# Reshaping a minibinder against arsenate reductase

We began with a helical minibinder of 68 residues, modelled against arsenate reductase from Verrucomicrobiota. Every structure and outcome here was computed, and none was measured.

The starting binder: QFPPLTPRERRRVRRRIRRFIRALRRAKRRGESLLPFWPAFARLWQAAAGDDEAFEFLQAEIRRVLSE

The target: MQTKMSSSATKPAFLFLCTGNSARSVLAEFLFRSLAGDRFRVESAGSHPTGRVNPHALSVLQNTYGIDASAARSKRIDELPHEPFAAVVTLCDSAAAHCPVWPYPAARAHWPFPDPAAVEGTAEEKEKAFRDVAQALEERFRRLLALPLENFFDRLRLEQELHRLAS

The predicted pose of the binder on its target:
């Protein structure tokens, strides 16, 4: 089992998607990795990446949560490892959003969040918009992670739980 | 991209799945933590991901254990 000599190198992964991979999905990636990176690999990507992580996302992660996200990148889904994901969660606020389709088996869910990058106003108002989304994501992640661990083995059950959390 | 499994590879993956499921069932029945099973699960998930039959077998067996 040459490619599997280190079984610890492979964890089930969560993938967070949005259009630009600069705001919501970056917040989700780093928050979820902070909470559950010991159990999951965590990735994010976009269907139409902006190419630049929004500075307010980095600021909120650092200043509110103490998370250094300087390695964060805005990237396309085809830059990701071609591996199975346990779950793929889209964060766009529209059902018609141009979120990419992940071609492999995964629990799939749509968790719409408002786009904090679309907020007009002062730097403080923009920062607050990002903080509000981050807080909402953190709350939902803690509810997800309070579920029995065995739910994460079952794609159908995990998908049902993810759907329940969306409402 | 996950290439489809040959029939021989599928049989081997199914045997690995059966061994995993037996161990998982024993741990669940004893009330033991299932956390130590993450690495083995991830490897089976990856091995089965490109083959609908093998993947459905893994999922059906897990569902049976969890409903016991």
């Amino acid at each position: 089992m040459q490619t599997k000599m280190s079984s610890s190198a492979t964890k089930p992964a969560f993938l967070f998607l949005c259009t630009g991979n600069s705001a919501r999905s970056v917040l989700a990636e780093f928050l979820f990795r902070s909470l559950a990176g010991d159990r999951f690999r965590v990735e994010s990507a976009g269907s139409h990446p902006t190419g630049r992580v929004n500075p307010h996302a980095l600021s909120v992660l650092q200043n509110t949560y103490g998370i250094d996200a300087s390695a964060a990148r805005s990237k396309r889904i085809d830059e990701l490892p071609h591996e199975p994901f346990a779950a793929v969660v889209t964060l766009c606020d529209s059902a018609a959003a141009h979120c990419p389709v992940w071609p492999y088996p995964a629990a799939r869910a749509h968790w719409p969040f408002p786009d904090p990058a679309a907020v007009e106003g002062t730097a403080e108002e923009k920062e607050k918009a990002f903080r509000d989304v981050a807080q909402a994501l953190e709350e939902r992640f803690r509810r997800l992670l309070a579920l029995p661990l065995e739910n994460f083995f079952d794609r159908l059950r995990l998908e049902q739980e993810l759907h329940r959390l969306a409402s | 991209q996950f290439p489809p499994l040959t029939p021989r590879e599928r049989r081997r993956v199914r045997r690995r799945i059966r061994r995993f499921i037996r161990a998982l069932r024993r741990a669940k029945r004893r009330g033991e933590s299932l956390l130590p099973f993450w690495p083995a699960f991830a490897r089976l998930w990856q091995a089965a991901a490109g083959d609908d039959e093998a993947f459905e077998f893994l999922q059906a067996e897990i569902r049976r254990v969890l409903s016991e």

The binder's second helix lay across target Pro12, Pro84, Leu149 and Phe153. Its third helix met target Pro105 and the stretch from Glu150 to Arg155, while its N-terminal loop reached target Tyr104.

## Round 1: Arg43Leu

Binder Arg43, on helix 2, had no steady partner on the target. Replacing it with leucine left predicted binding essentially unchanged, so the starting design remained the running best. Leucine only grazed target Ser7, probably too little to matter.

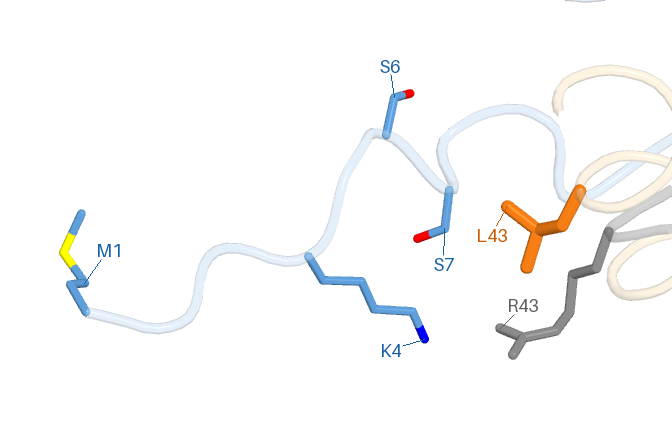
Arg43Leu near target Ser6 and Ser7, with the old side chain gray, the new one orange and target residues blue. Each close-up shows one of several predicted models, with close polar atoms joined by dashes; the text goes by what most predictions agree on, which may be fewer bonds.

## Round 2: Leu24Trp

On helix 1, binder Leu24 just brushed target Phe153. Tryptophan here was predicted to be strongly stabilizing for binding, and it was carried forward. The larger ring rested against target Glu150 and Phe153, plausibly spanning a gap that leucine left open, although binder Phe2 lost target His82.

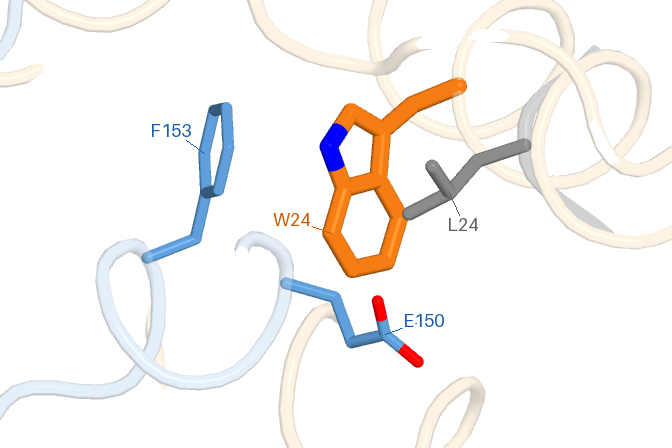
Leu24Trp beside target Glu150 and Phe153.

## Round 3: Gln59Arg

Binder Gln59, on helix 3, hydrogen-bonded to the backbone of target Phe153 and Arg155. On this prediction, arginine would make binding far weaker, and it was dropped. No reliable pose emerged, so we can only suspect that the longer, charged side chain could not reproduce those bonds.

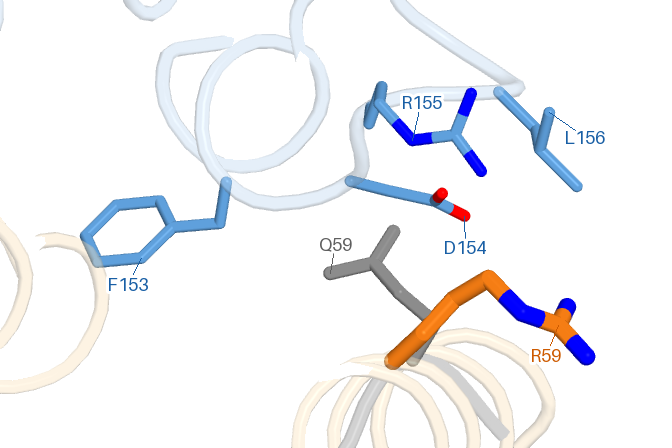
Gln59Arg with target Phe153, Asp154, Arg155 and Leu156.

## Round 4: Asp52Glu

Binder Asp52, also on helix 3, made no lasting target contact. With glutamate there, modelled binding held steady and the running best stood. The new side chain kept the charge and likewise found no partner.

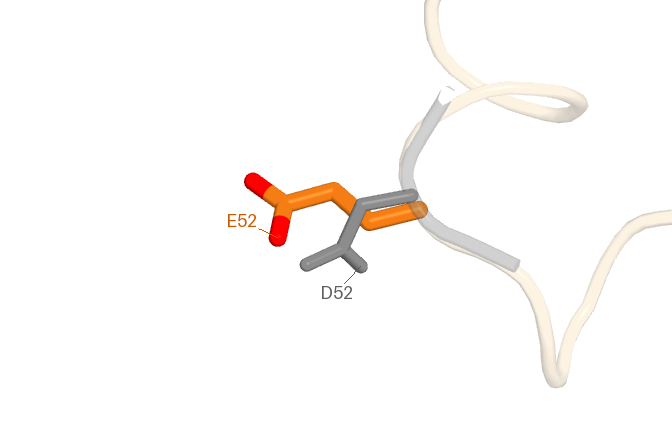
Asp52Glu, with no target residue close enough to draw.

## Round 5: Trp45Gly

This replacement removed the side chain of binder Trp45, which leaned from helix 2 onto target Pro84. Predicted binding was about level with the running best, and tryptophan stayed. Glycine merely skimmed target Tyr104, and binder Trp24 lost target Glu150. The contacts did not explain why so large a removal cost so little.

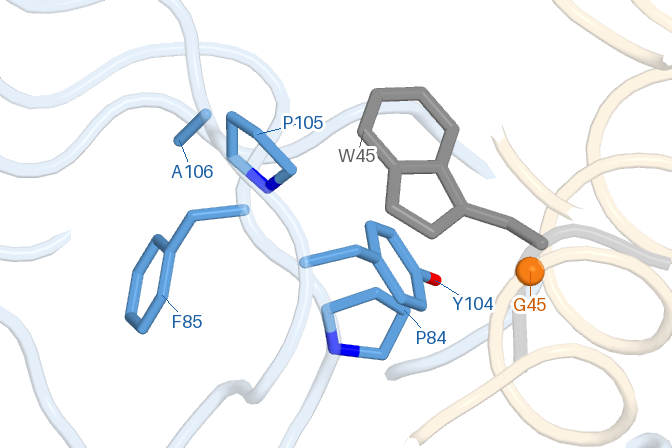
Trp45Gly near target Pro84, Tyr104 and Pro105.

## Round 6: Trp38Leu

Binder Trp38, on helix 2, sat against target Pro12, Phe152 and Phe153. The computed verdict on leucine was stabilizing, making this the running best. Leucine kept Pro12 and Phe153 and exchanged Phe152 for target Arg39 and Leu149. Binder Phe2 also gained target Glu83, while binder Phe37 left Phe153. A smaller aliphatic group may have settled more easily into this largely nonpolar patch.

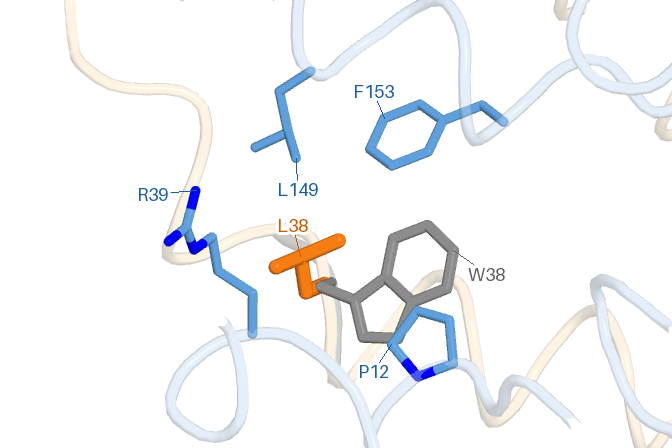
Trp38Leu among target Pro12, Arg39, Leu149 and Phe153, with the old binder laid onto the new pose.

## Round 7: Leu38Val

Next, binder Leu38, seated in that patch, was shortened to valine. On this prediction, binding would be much the same, so leucine remained. Valine lost target Arg39 but held Pro12, Leu149 and Phe153, suggesting that the nonpolar partners mattered most.

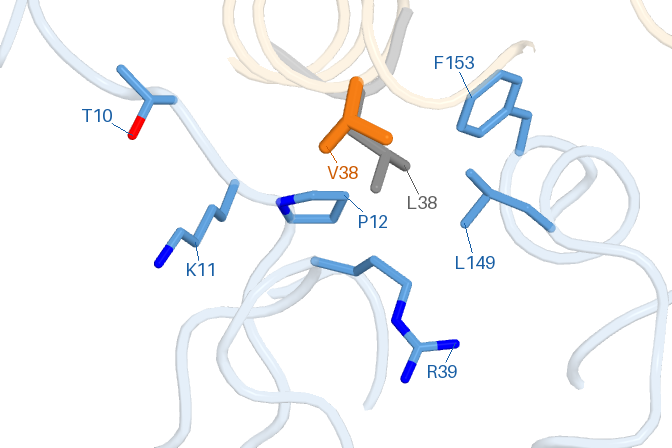
Leu38Val with target Pro12, Arg39, Leu149 and Phe153.

## Round 8: Trp24Leu/Asp52Glu

Binder Trp24, lying against target Glu150 and Phe153, returned to leucine, and the unengaged Asp52 became glutamate. With this pair, predicted binding improved, and both were carried forward.

Leu24 hardly reached Phe153, and Glu52 found no steady partner. Elsewhere, binder Leu34 gained target Phe153 as binder Phe20 lost it, and binder Arg63 took over target Asp154 from Leu66. Perhaps the bulk at position 24 stopped being useful once position 38 was leucine, but neither replacement was tried alone in this background.

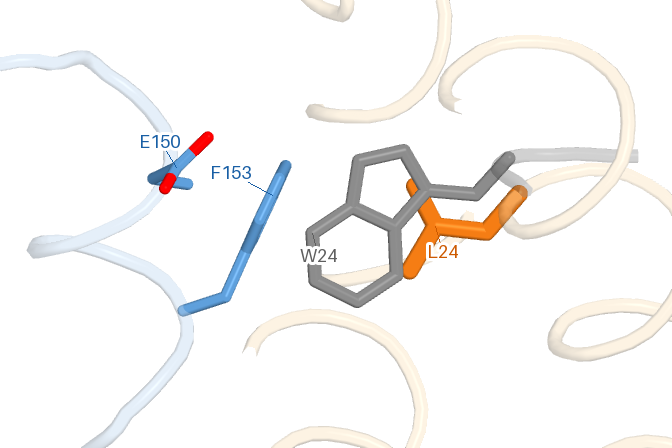
Trp24Leu beside target Glu150 and Phe153.

## Round 9: Phe2Gln/Leu34Val

Both replacements fell in binder loops, where Phe2 touched target His82, Glu83, Pro84 and Tyr104, and Leu34 touched target Glu150 and Phe153. The pair was computed to be neutral for binding and was not kept. Gln2 retained only Tyr104, with a backbone hydrogen bond, while Val34 met target Leu149 and Glu150. Fresh contacts, including binder Phe37 on Phe153, may have offset the losses.

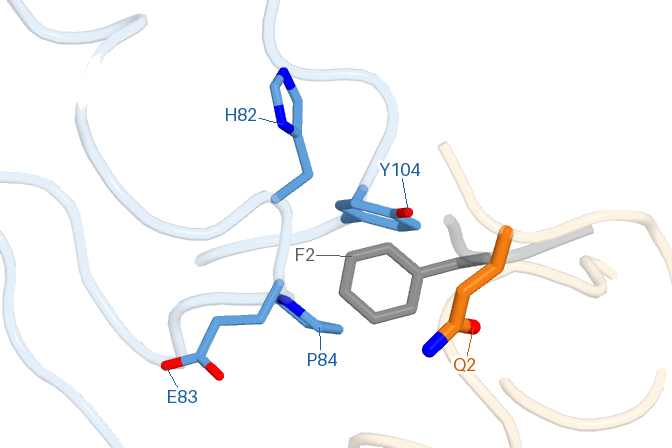
Phe2Gln with target His82, Glu83, Pro84 and Tyr104.

## Round 10: Gln59Trp

Binder Gln59, still bonded to the backbone of target Phe153 and Arg155, now became tryptophan. By this calculation, binding would be much weaker, so glutamine stayed. The ring lay along target Phe153, Asp154 and Arg155 without those hydrogen bonds. Added surface apparently could not substitute for a well-placed amide.

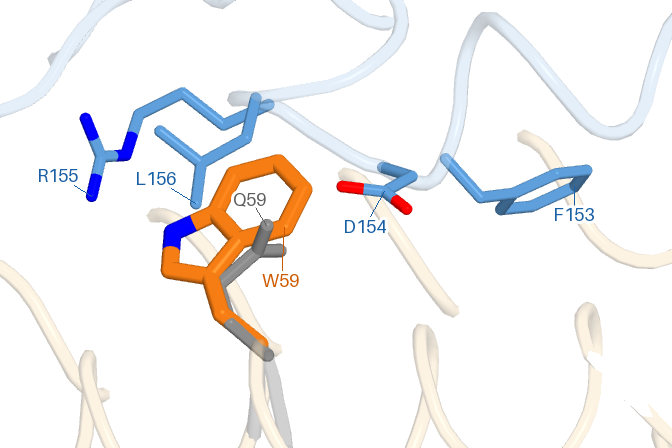
Gln59Trp with target Phe153, Asp154, Arg155 and Leu156.

## Round 11: Phe41Tyr

Binder Phe41, on helix 2, pressed against target Pro12 and Phe153. With tyrosine, predicted binding weakened, and the replacement was discarded. Tyr41 lost Pro12 and hydrogen-bonded to the Phe153 backbone, while binder Gln59 lost its own bond there. The hydroxyl may simply have competed for a partner that was already satisfied.

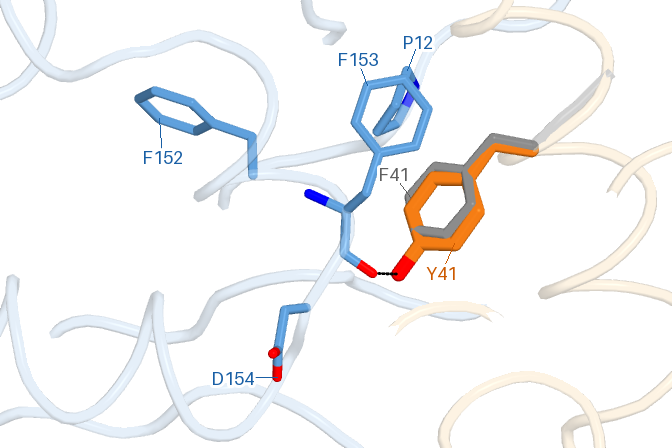
Phe41Tyr near target Pro12, Phe152 and Phe153.

## Round 12: Leu38Pro

Proline replaced binder Leu38, which contacted target Pro12, Arg39, Leu149 and Phe153. Modelled binding weakened greatly relative to the running best, which stood. The pose shifted, Pro38 only grazed target Thr10, and binder Ala42 lost target Lys11 and Pro12. Proline constrains the backbone and has little reach, so it probably disturbed the helix while vacating the patch.

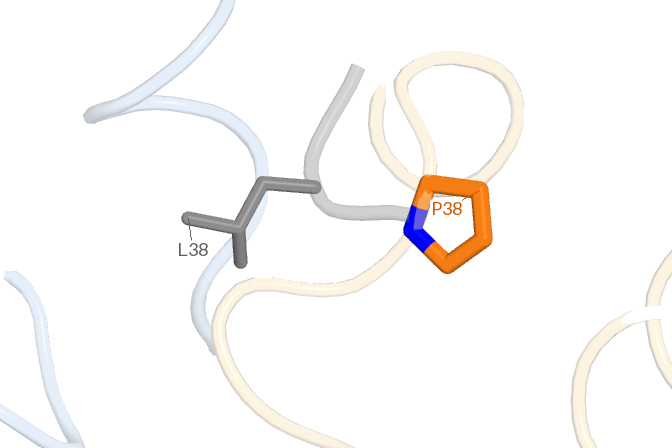
Leu38Pro, with the old binder laid onto the new pose and no target residue near enough to draw.

## Round 13: Phe41Leu/Arg43Asn

On helix 2, binder Phe41 bridged target Pro12 and Phe153, while Arg43 brushed target Thr10. Their replacement by leucine and asparagine was predicted to destabilize binding and was set aside. Leu41 kept only Phe153, and Asn43 skimmed target Ala9 and Thr10. The lost reach from position 41 to Pro12 was a plausible cause, though this round could not separate the replacements.

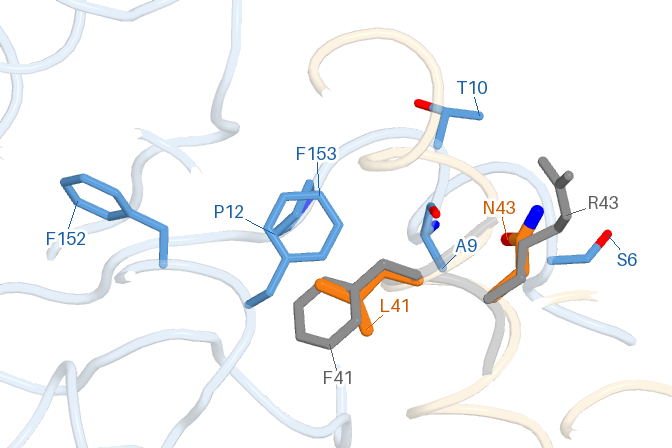
Phe41Leu/Arg43Asn with target Ala9, Thr10, Pro12 and Phe153.

## Round 14: Ala42Asn/Gln59Asp

Binder Ala42, tucked from helix 2 against target Thr10, Lys11 and Pro12, became asparagine, and the backbone-bonding Gln59 became aspartate. On this prediction, the pair would make binding far weaker, and neither was kept.

Asn42 hydrogen-bonded to the Lys11 backbone, and Asp59 formed a salt bridge with target Arg155, but glutamine's backbone bonds were gone. That loss, crowding at position 42, or both may have outweighed the new polar contacts.

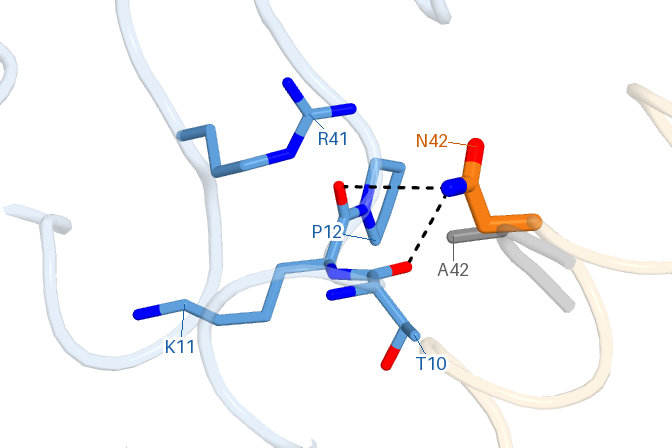
Ala42Asn beside target Thr10, Lys11 and Pro12.

## Round 15: Lys28Met/Phe41Gln

Binder Lys28, on helix 1, scarcely reached target Glu150, while Phe41 rested on target Pro12 and Phe153. With methionine and glutamine in their places, predicted binding fell sharply, and the running best stood. Met28 had no steady contact. Gln41, like tyrosine earlier, lost Pro12 and bonded to the Phe153 backbone in place of binder Gln59. The resemblance pointed toward position 41 without clearing Lys28Met.

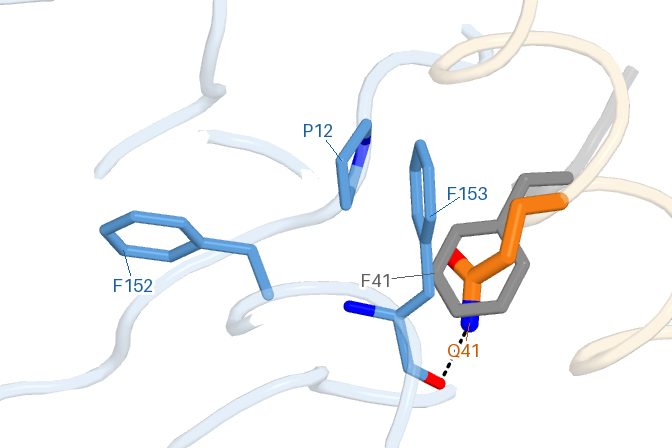
Phe41Gln with target Pro12, Phe152 and Phe153.

## Round 16: Phe55Tyr

Binder Phe55, on helix 3, lay against target Pro105 and Arg155. Tyrosine weakened computed binding relative to the running best and was not retained. It held Pro105 but lost Arg155, perhaps because accommodating the hydroxyl moved the ring.

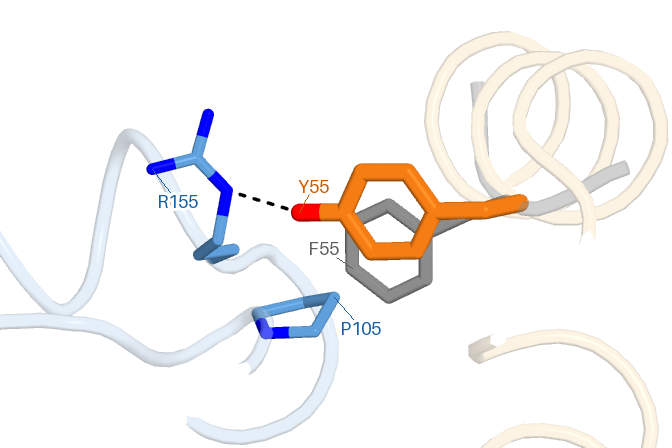
Phe55Tyr beside target Pro105 and Arg155.

## Round 17: Phe55Val

The same binder ring, against target Pro105 and Arg155, then gave way to valine. The predicted verdict was strongly destabilizing, so phenylalanine stayed. Val55 made no lasting target contact, and binder Arg63 lost target Asp154. Valine was probably too short, and its branched shape also suits helices poorly.

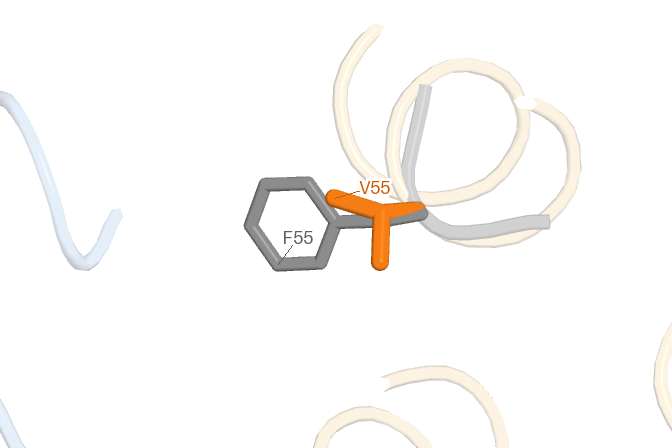
Phe55Val, with the old binder laid onto the new pose and no target residue within drawing range.

## Round 18: Ala42Val/Gln46Val

Valines replaced binder Ala42, beside target Thr10, Lys11 and Pro12, and Gln46, a helical turn away on target Pro84. On this prediction, binding would be far weaker, and the pair was dropped. The binder shifted, placing Val42 on target Pro84 and Ala86 and Val46 on Pro84 and Pro105, while binder Phe2 lost target His82, Glu83 and Pro84. Bulk at position 42 may have forced the move, but neither valine was tested alone.

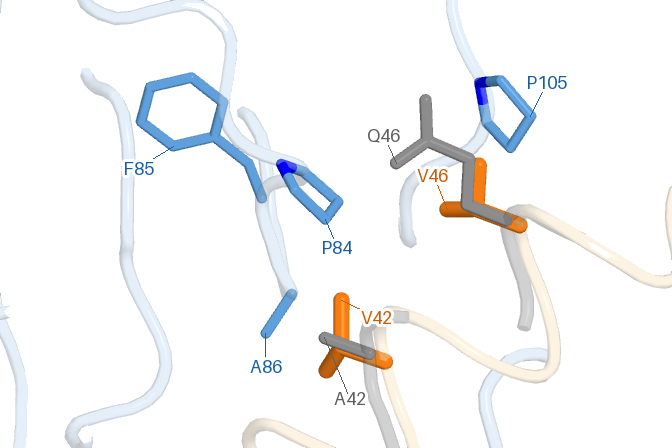
Ala42Val/Gln46Val with target Pro84, Ala86 and Pro105, the old binder laid onto the new pose.

## The overall best: Trp38Leu/Asp52Glu

The best design came from round 8. With position 24 back at leucine, it differed from the start only by Trp38Leu/Asp52Glu. Its predicted binding was far better than the start's, and its interface was modelled with confidence.

The final binder: QFPPLTPRERRRVRRRIRRFIRALRRAKRRGESLLPFLPAFARLWQAAAGDEEAFEFLQAEIRRVLSE

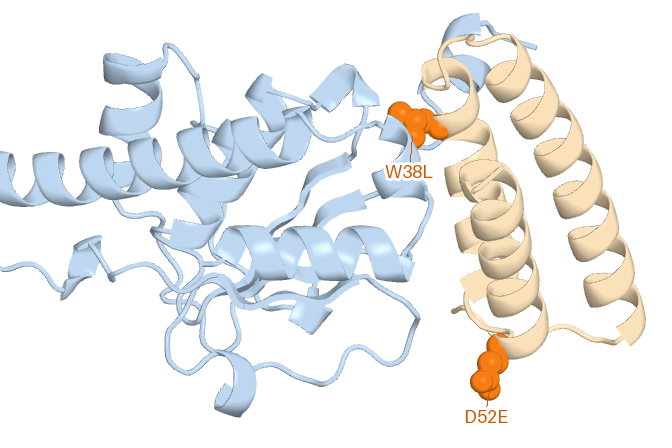
The whole final complex, with the target pale blue, the binder pale orange, and Trp38Leu and Asp52Glu as orange spheres.

## What this target wants from a binder

The predictions favored nonpolar cover for target Pro12, Leu149 and Phe153, supplied by leucine or valine at binder position 38 and phenylalanine at 41. On helix 3, they favored phenylalanine at 55, against target Pro105 and Arg155, and glutamine at 59, bonded to the target backbone. Alanine looked safest at binder position 42, although its alternatives came only in pairs. Binder positions 43, 45 and 52 tolerated the single replacements tried, and the value of tryptophan at 24 seemed to depend on the surrounding design.

The predictions argued against proline at binder position 38, tyrosine or valine at 55, bulky or charged residues at 59, and polar groups at 41 that could compete with Gln59 for the backbone of target Phe153.